User: The target is an isochorismatase-like domain-containing protein from Lactiplantibacillus fabifermentans.

Target sequence: MKLEKAALVIIDVQAGAQFLNRHVYHADADYFTTVVQHNQQLVANFEHRNWPIFIVTVHPKVFPAFVNQRFAKSLLMTAGLKHVHYVAKTSPSAFSQPTFMTKLHELGVEKLIMTGFTTNNGVAKTVADAEINGFDTTVVTDATVAKSAAVQAQILPQFTELATTAEILAAPRNN

Starting binder: NEERLKDKAQQVAAALYFANDDDEDSREAMRDFIIELLSDLSESELERFRYLLRKYFGKFFKEFPEFADFLDDVYDELEA

The two are predicted to dock like this:
């Protein structure tokens, strides 16, 4: 795999996702932790390569600030990084925030490396919008998490292109 | 105590907002979570919880009145 004009797009890796995984869906907490760790590795890799990173989080305007401090907090360490762009959204697709597509175009991005929570909702809906808007997408299998392992296995084959975290970390750039 | 009920209100609001994926499985998981979370409350604690929920999340329920209707059904089930 070769990456050209790629951006990392991390969907909703935030405290609210951890809450849902553990307490609402009763999903595999060890796998969720692994997904967070893989996302942190991808952030470091893209930062080192000077490639764009989009941290997408849900910040419900209807919640008091103390609730958002609890649930909208990103689980990723990004302080001081130079290539991180923050996108705050209120619906599943990151493209619901018009500034996201504007920034992608300003940076000359053509390919989205898709990660995050959930594979079957926010990730899938962002992939669909990206393809409608002419972007190539690659979903990172072990950097995404669905509401259950069964749903993860069901949804992944429906994406056009898949890669592992290791494959993305090792991927050279096309000119 | 007051802090325990406030914590439960935050969890209910988060479940309502984030787990509502417009599919039956997600709605049922959310409903089961909320019922279990509130199942240990006494009648007076449940009344206090409902007050705290309205106090802190009034704007939320104004924007999403269907969640208030959903919770009325949950309260009926808890009292059954």
């Amino acid at each position: 795999m070769k990456l050209e004009k790629a951006a990392l797009v991390i969907i909703d890796v935030q405290a609210g996702a951890q809450f849902l995984n553990r307490h609402v869906y009763h999903a595999d907490a060890d796998y969720f932790t692994t997904v967070v760790q893989h996302n942190q590795q991808l952030v470091a890799n893209f930062e080192h390569r000077n490639w764009p990173i989009f941290i997408v989080t849900v910040h419900p305007k209807v919640f008091p600030a103390f609730v958002n401090q609890r649930f909208a907090k990103s689980l990723l360490m990004t302080a001081g990084l130079k290539h991180v762009h923050y996108v705050a959204k209120t619906s599943p697709s990151a493209f619901s925030q018009p500034t996201f597509m504007t920034k992608l175009h300003e940076l000359g991005v053509e390919k989205l490396i898709m990660t995050g929570f959930t594979t079957n909702n926010g990730v899938a809906k962002t992939v669909a919008d990206a393809e409608i808007n002419g972007f190539d997408t690659t979903v990172v299998t072990d950097a995404t998490v669905a509401k259950s392992a069964a749903v993860q296995a069901q949804i992944l084959p429906q994406f056009t292109e898949l890669a592992t975290t290791a494959e993305i970390l090792a991927a050279p750039r096309n000119n | 105590n007051e802090e325990r009920l406030k914590d439960k209100a935050q969890q209910v609001a988060a479940a309502l907002y984030f787990a509502n994926d417009d599919d039956e499985d997600s709605r049922e998981a959310m409903r089961d979570f909320i019922i279990e979370l509130l199942s240990d409350l006494s009648e007076s604690e449940l009344e206090r919880f409902r007050y705290l929920l309205r106090k802190y999340f009034g704007k939320f329920f104004k924007e999403f009145p269907e969640f208030a209707d959903f919770l009325d059904d949950v309260y009926d089930e808890l009292e059954a």

Model: Every structure and binding outcome here is a prediction, with no experimental measurement behind it.

User: What does the first step, A19L on the binder, do?

Model: It is predicted to impair binding severely. A19, in helix 1, only grazes the target's L20, V24 and Y25. Leucine reaches Y25, but binder A13 loses target F63, suggesting that the extra bulk shifts the helix.

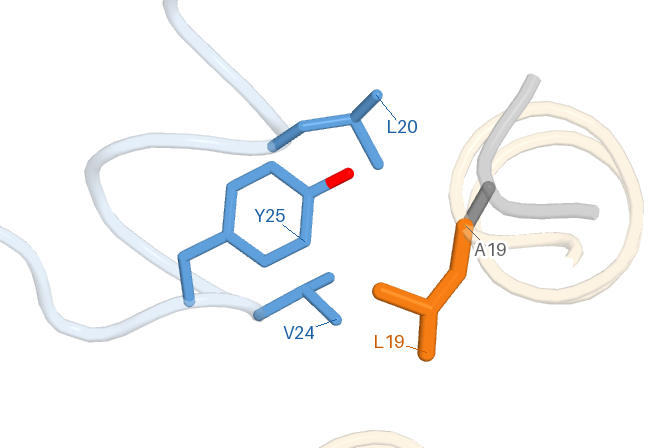
A19L near target L20, V24 and Y25, with the old side chain gray, the new one orange and target residues blue. Only one of the repeated predictions is pictured each time, with dashes for its possible hydrogen bonds; the text follows the consensus of the predictions, so the two can differ.

User: And Q11E?

Model: This swap is expected to enhance affinity and becomes the baseline. Glutamate keeps glutamine's contact with target F19 and adds a salt bridge to target R70. That charge pairing probably outweighs the bonds that binder D7 and Q10 lose to the same arginine.

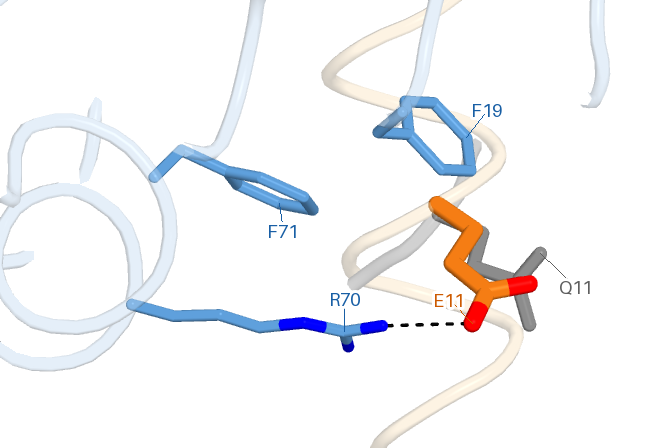
Q11E with target F19, R70 and F71.

User: How does A13Q fare?

Model: It is computed to be highly unfavorable. Where alanine brushes target F63, glutamine presses against it and hydrogen-bonds to the target's V62 backbone. Binder F60 loses F63, however, so the longer side chain may crowd its neighbors.

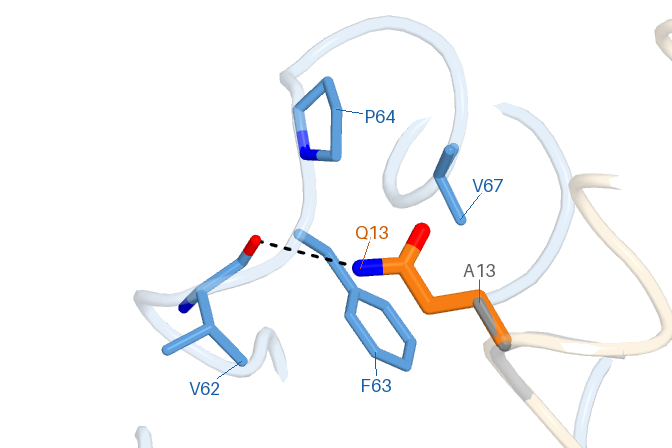
A13Q with target V62, F63, P64 and V67.

User: What about A13V/A19L?

Model: The pair is expected to hurt badly. Valine sits closer against target F63, while leucine loses alanine's contact with target Y25. A19L was already costly alone, so valine's share is unclear.

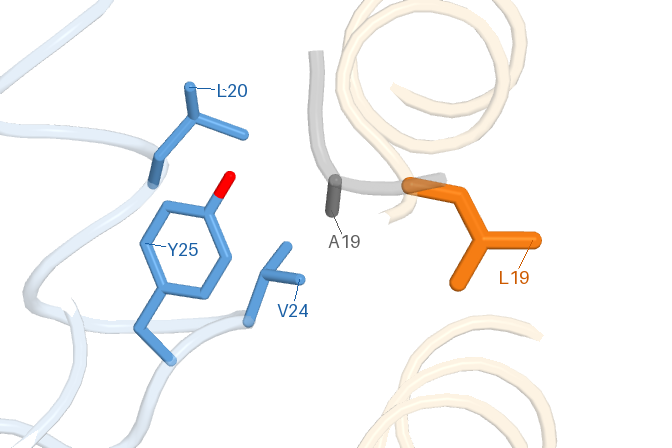
A19L with target L20, V24 and Y25.

User: Next is Q10N.

Model: A large drop in affinity is predicted. The shorter amide still meets target F66 and also touches V67, so the contacts don't explain the result.

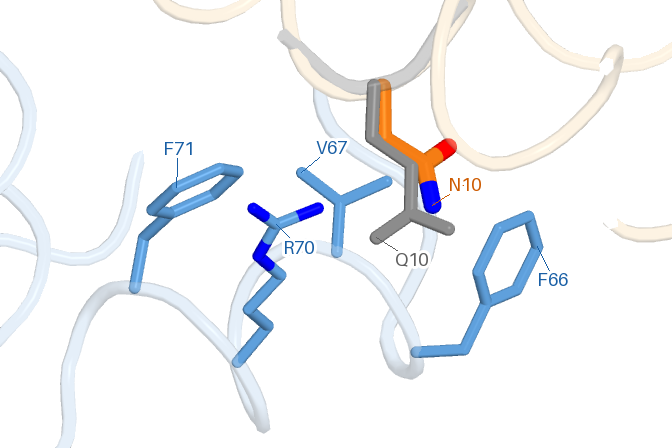
Q10N with target F66, V67, R70 and F71.

User: And N20Y/F60L?

Model: Together they are predicted to improve binding, and both join the baseline. Neither residue at binder position 20 steadily touches the target, while L60 in helix 3 covers target V62 and F63 as phenylalanine did. Binder Q10 regains its hydrogen bond to target R70, and binder D22 forms one with target Y25. Neither swap can be credited alone.

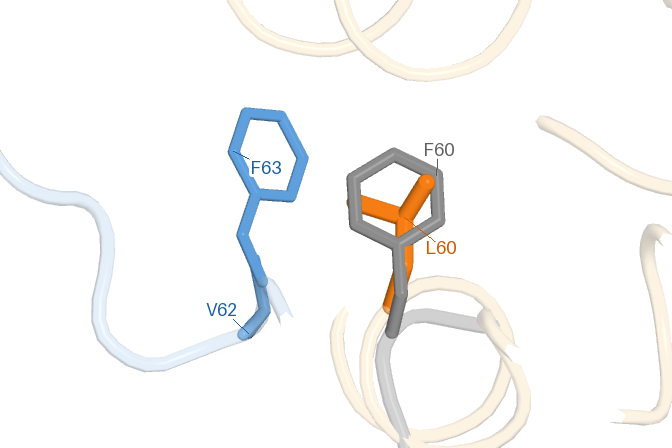
F60L with target V62 and F63.

User: What happens with E11F/F33M?

Model: This is computed to be strongly unfavorable. F11 lies against target F19 and H23 but cannot form the R70 salt bridge. M33, in helix 2, keeps target V24 and gives up F19 and H23. The missing charge is a plausible cause, though the swaps aren't separated.

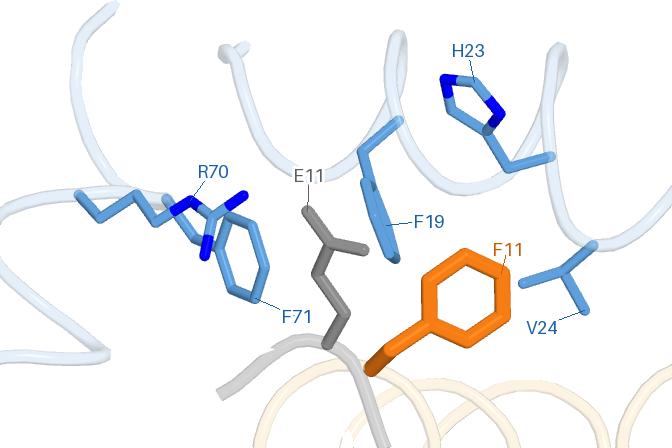
E11F with target F19, H23, V24, R70 and F71.

User: How about Q10W?

Model: It is expected to reduce affinity sharply. Tryptophan keeps target V67 and reaches F19, but loses F66 and the hydrogen bond to R70. Binder E11 loses its salt bridge too. With asparagine also costly, glutamine's length and polarity may both matter.

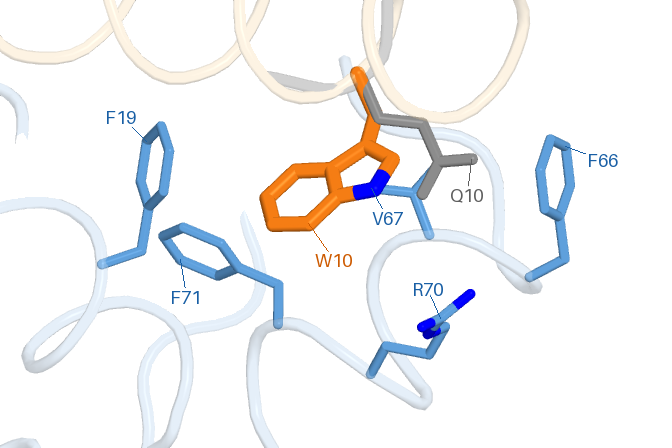
Q10W with target F19, F66, V67, R70 and F71.

User: And D22E, in the loop after helix 1?

Model: Predicted binding is about the same, so D22 stays. Aspartate hydrogen-bonds to target Y25 and rests against K147, whereas the longer glutamate only skims these and N120. Those contacts appear dispensable.

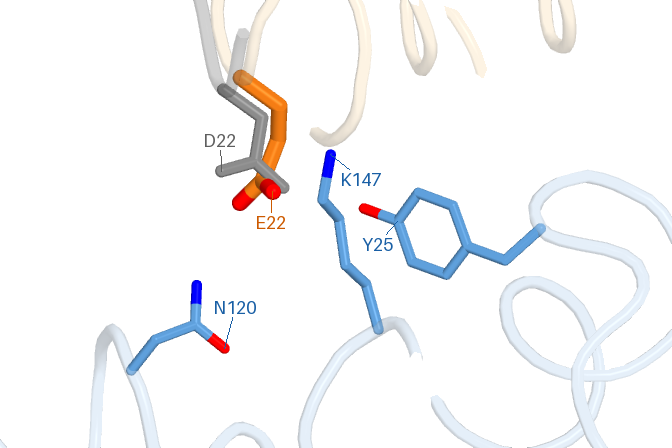
D22E with target Y25, N120 and K147.

User: What does K6I do?

Model: It is computed to be neutral, and the baseline keeps lysine. Both side chains lean on target F66, which presumably accepts either hydrocarbon surface.

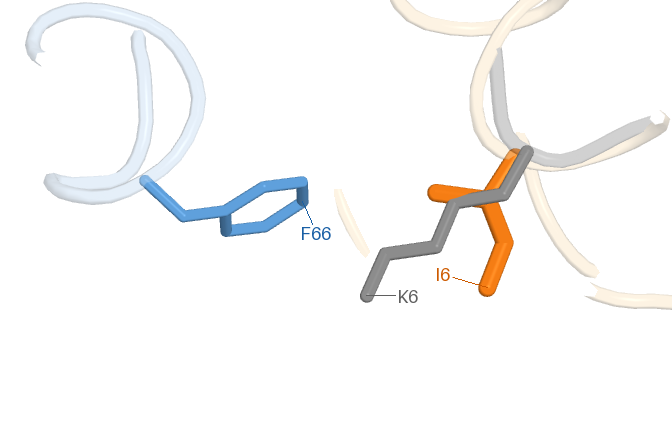
K6I with target F66.

User: And A13H?

Model: Binding is predicted to be greatly impaired. Histidine touches target F63 more fully than alanine, but binder F57 loses that ring and binder K6 loses target F66. As with glutamine, a larger residue here seems to displace other contacts.

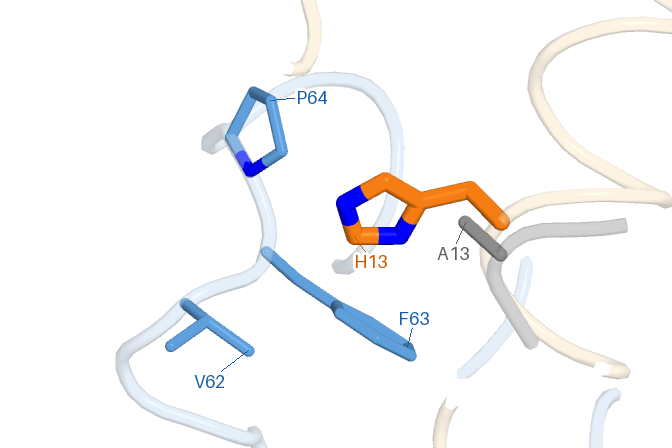
A13H with target V62, F63 and P64.

User: What about A14Y?

Model: It is expected to help, and it enters the baseline. Alanine touches target F19 and F71; tyrosine keeps both and extends to G16, L20 and F63. The ring likely fills a hydrophobic hollow, more than offsetting the loss of binder Q10's hydrogen bond to target R70.

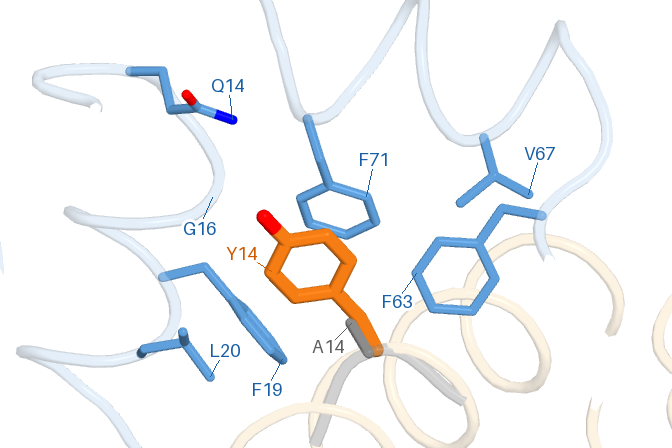
A14Y with target Q14, G16, F19, L20, F63, V67 and F71.

User: How does A29E fare?

Model: Little change in affinity is expected, so alanine stays. Glutamate retains this helix 2 position's contact with target V24 and hydrogen-bonds to H26, perhaps gaining little over bonding to water.

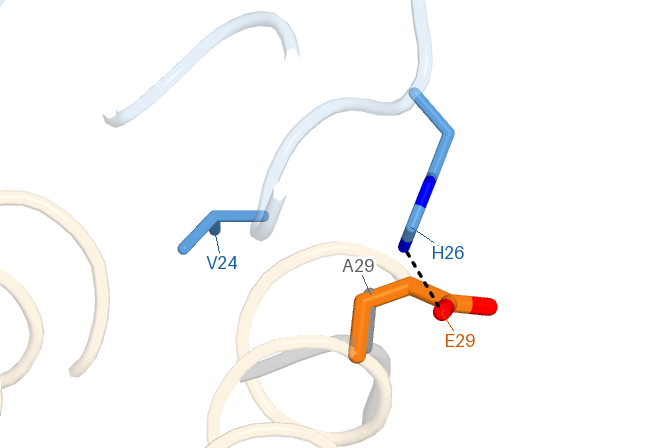
A29E with target V24 and H26.

User: And A15Y?

Model: This swap is predicted to impair binding heavily. Alanine sits just within reach of target F19, L20 and V24. Tyrosine engages only V24, and binder D22 and D23 lose their contacts with target Y25 and K147. There may be too little room for a ring.

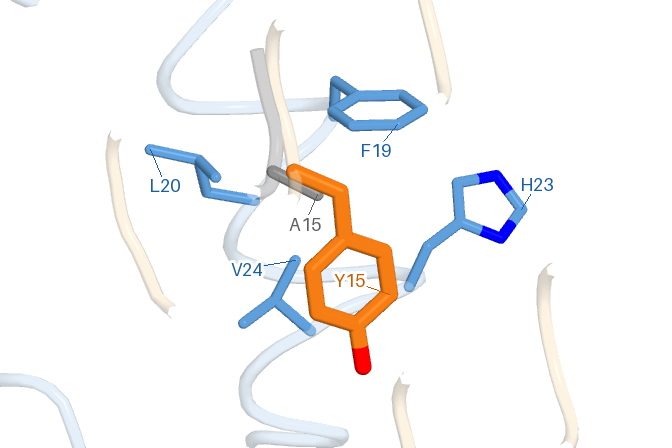
A15Y with target F19, L20, H23 and V24.

User: What about L60M?

Model: The computed effect is negligible, and leucine remains. Methionine releases target F63 but keeps V62, apparently enough for this nonpolar spot.

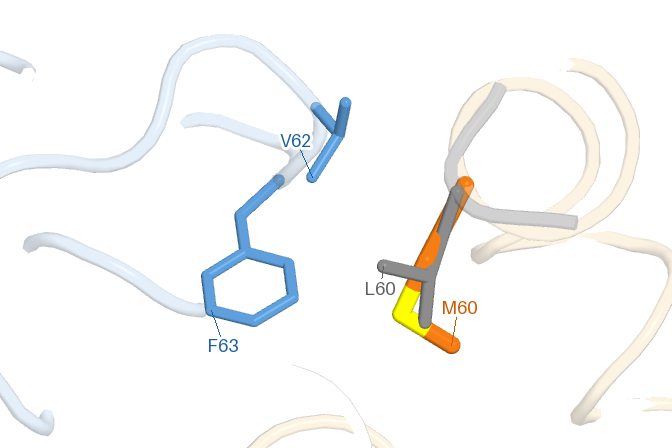
L60M with target V62 and F63.

User: And Y56V/F57W, in helix 3?

Model: The pair is expected to hurt. Valine scarcely reaches target F66, which tyrosine rested against, while tryptophan keeps phenylalanine's contacts with target F63, P64 and V67. Binder K6 also loses F66. Leaving that ring uncovered may be the cost, but tryptophan's bulk could contribute.

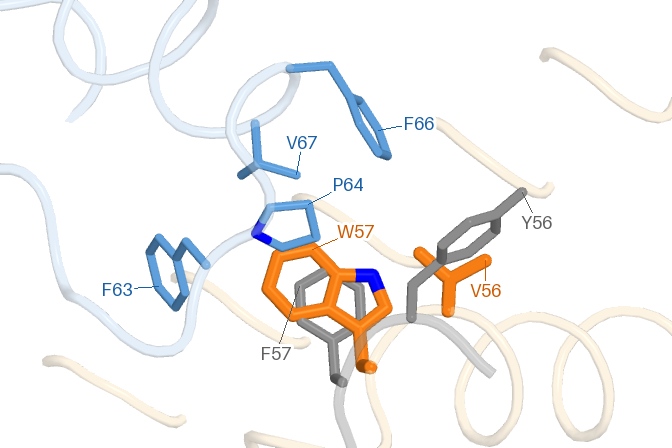
Y56V/F57W with target F63, P64, F66 and V67.

User: What does Y56F do?

Model: Binding is predicted to hold steady, so Y56 is kept. Either ring meets target F66, suggesting the hydroxyl adds little.

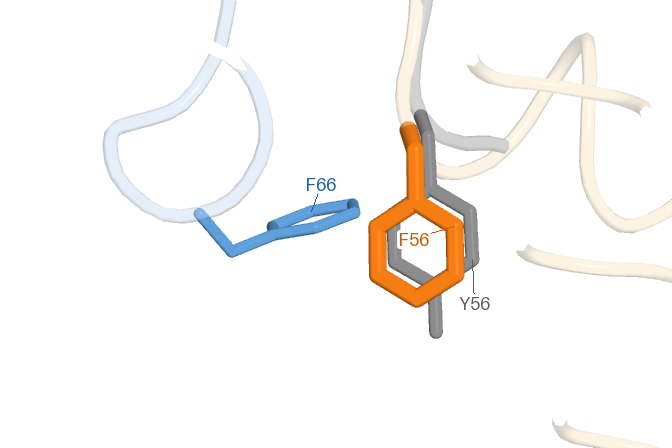
Y56F with target F66.

User: And F33D?

Model: It is computed to make little difference and isn't carried forward. Aspartate trades phenylalanine's contacts with target F19 and H23 for a hydrogen bond to H26. Binder D22 and D23 also let go of target Y25 and K147, so losing those links probably doesn't explain the A15Y result by itself.

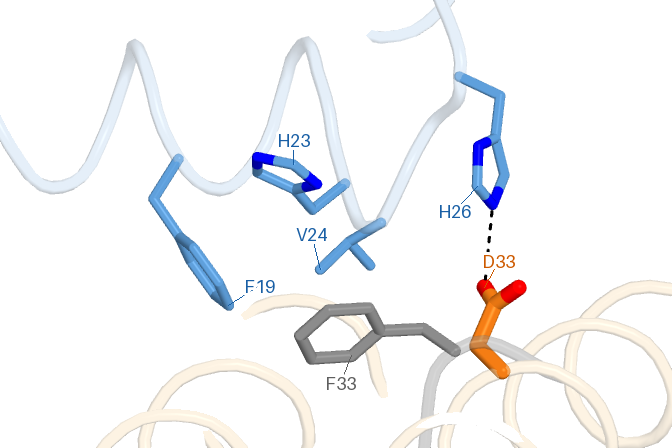
F33D with target F19, H23, V24 and H26.

User: Which design is best overall?

Model: The one carrying Q11E/A14Y/N20Y/F60L. It is predicted to bind far better than the start, with a confidently modelled interface.

Final binder: NEERLKDKAQEVAYALYFAYDDDEDSREAMRDFIIELLSDLSESELERFRYLLRKYFGKLFKEFPEFADFLDDVYDELEA

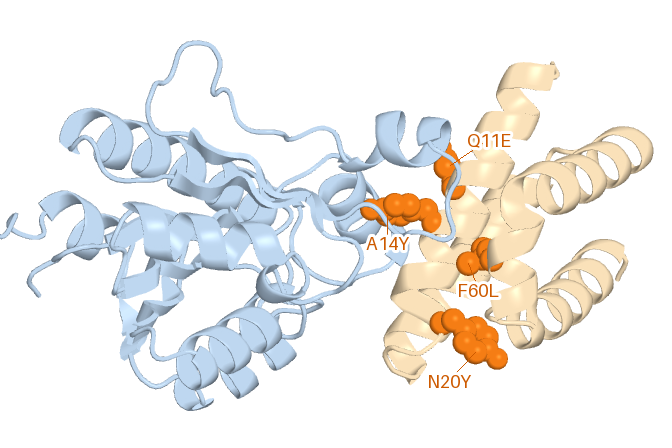
The whole final complex, with the target pale blue, the binder pale orange and side chains that differ from the start as orange spheres.

User: What does this target want from a binder?

Model: The predictions favor covering its hydrophobic surface while pairing with R70. On binder helix 1, that means an acid at 11 for that arginine, tyrosine at 14 among target F19, L20, F63 and F71, and glutamine at 10. Binder Y17 and F18 add contact around target P60, though neither is varied here.

On helix 3, the predictions favor keeping an aromatic ring at 56 against target F66, with F57 beside it, and leucine or methionine at 60 against target V62. L60 arrives together with Y20, so their separate value is unknown. Binder positions 6, 22, 29 and 33 tolerate the single swaps tried, and new hydrogen bonds to target H26 bring no predicted gain.

Avoid enlarging the binder's alanines at 13, 15 and 19, or putting asparagine or tryptophan at 10. Among the helix 1 alanines tested, only position 14 is predicted to reward added bulk.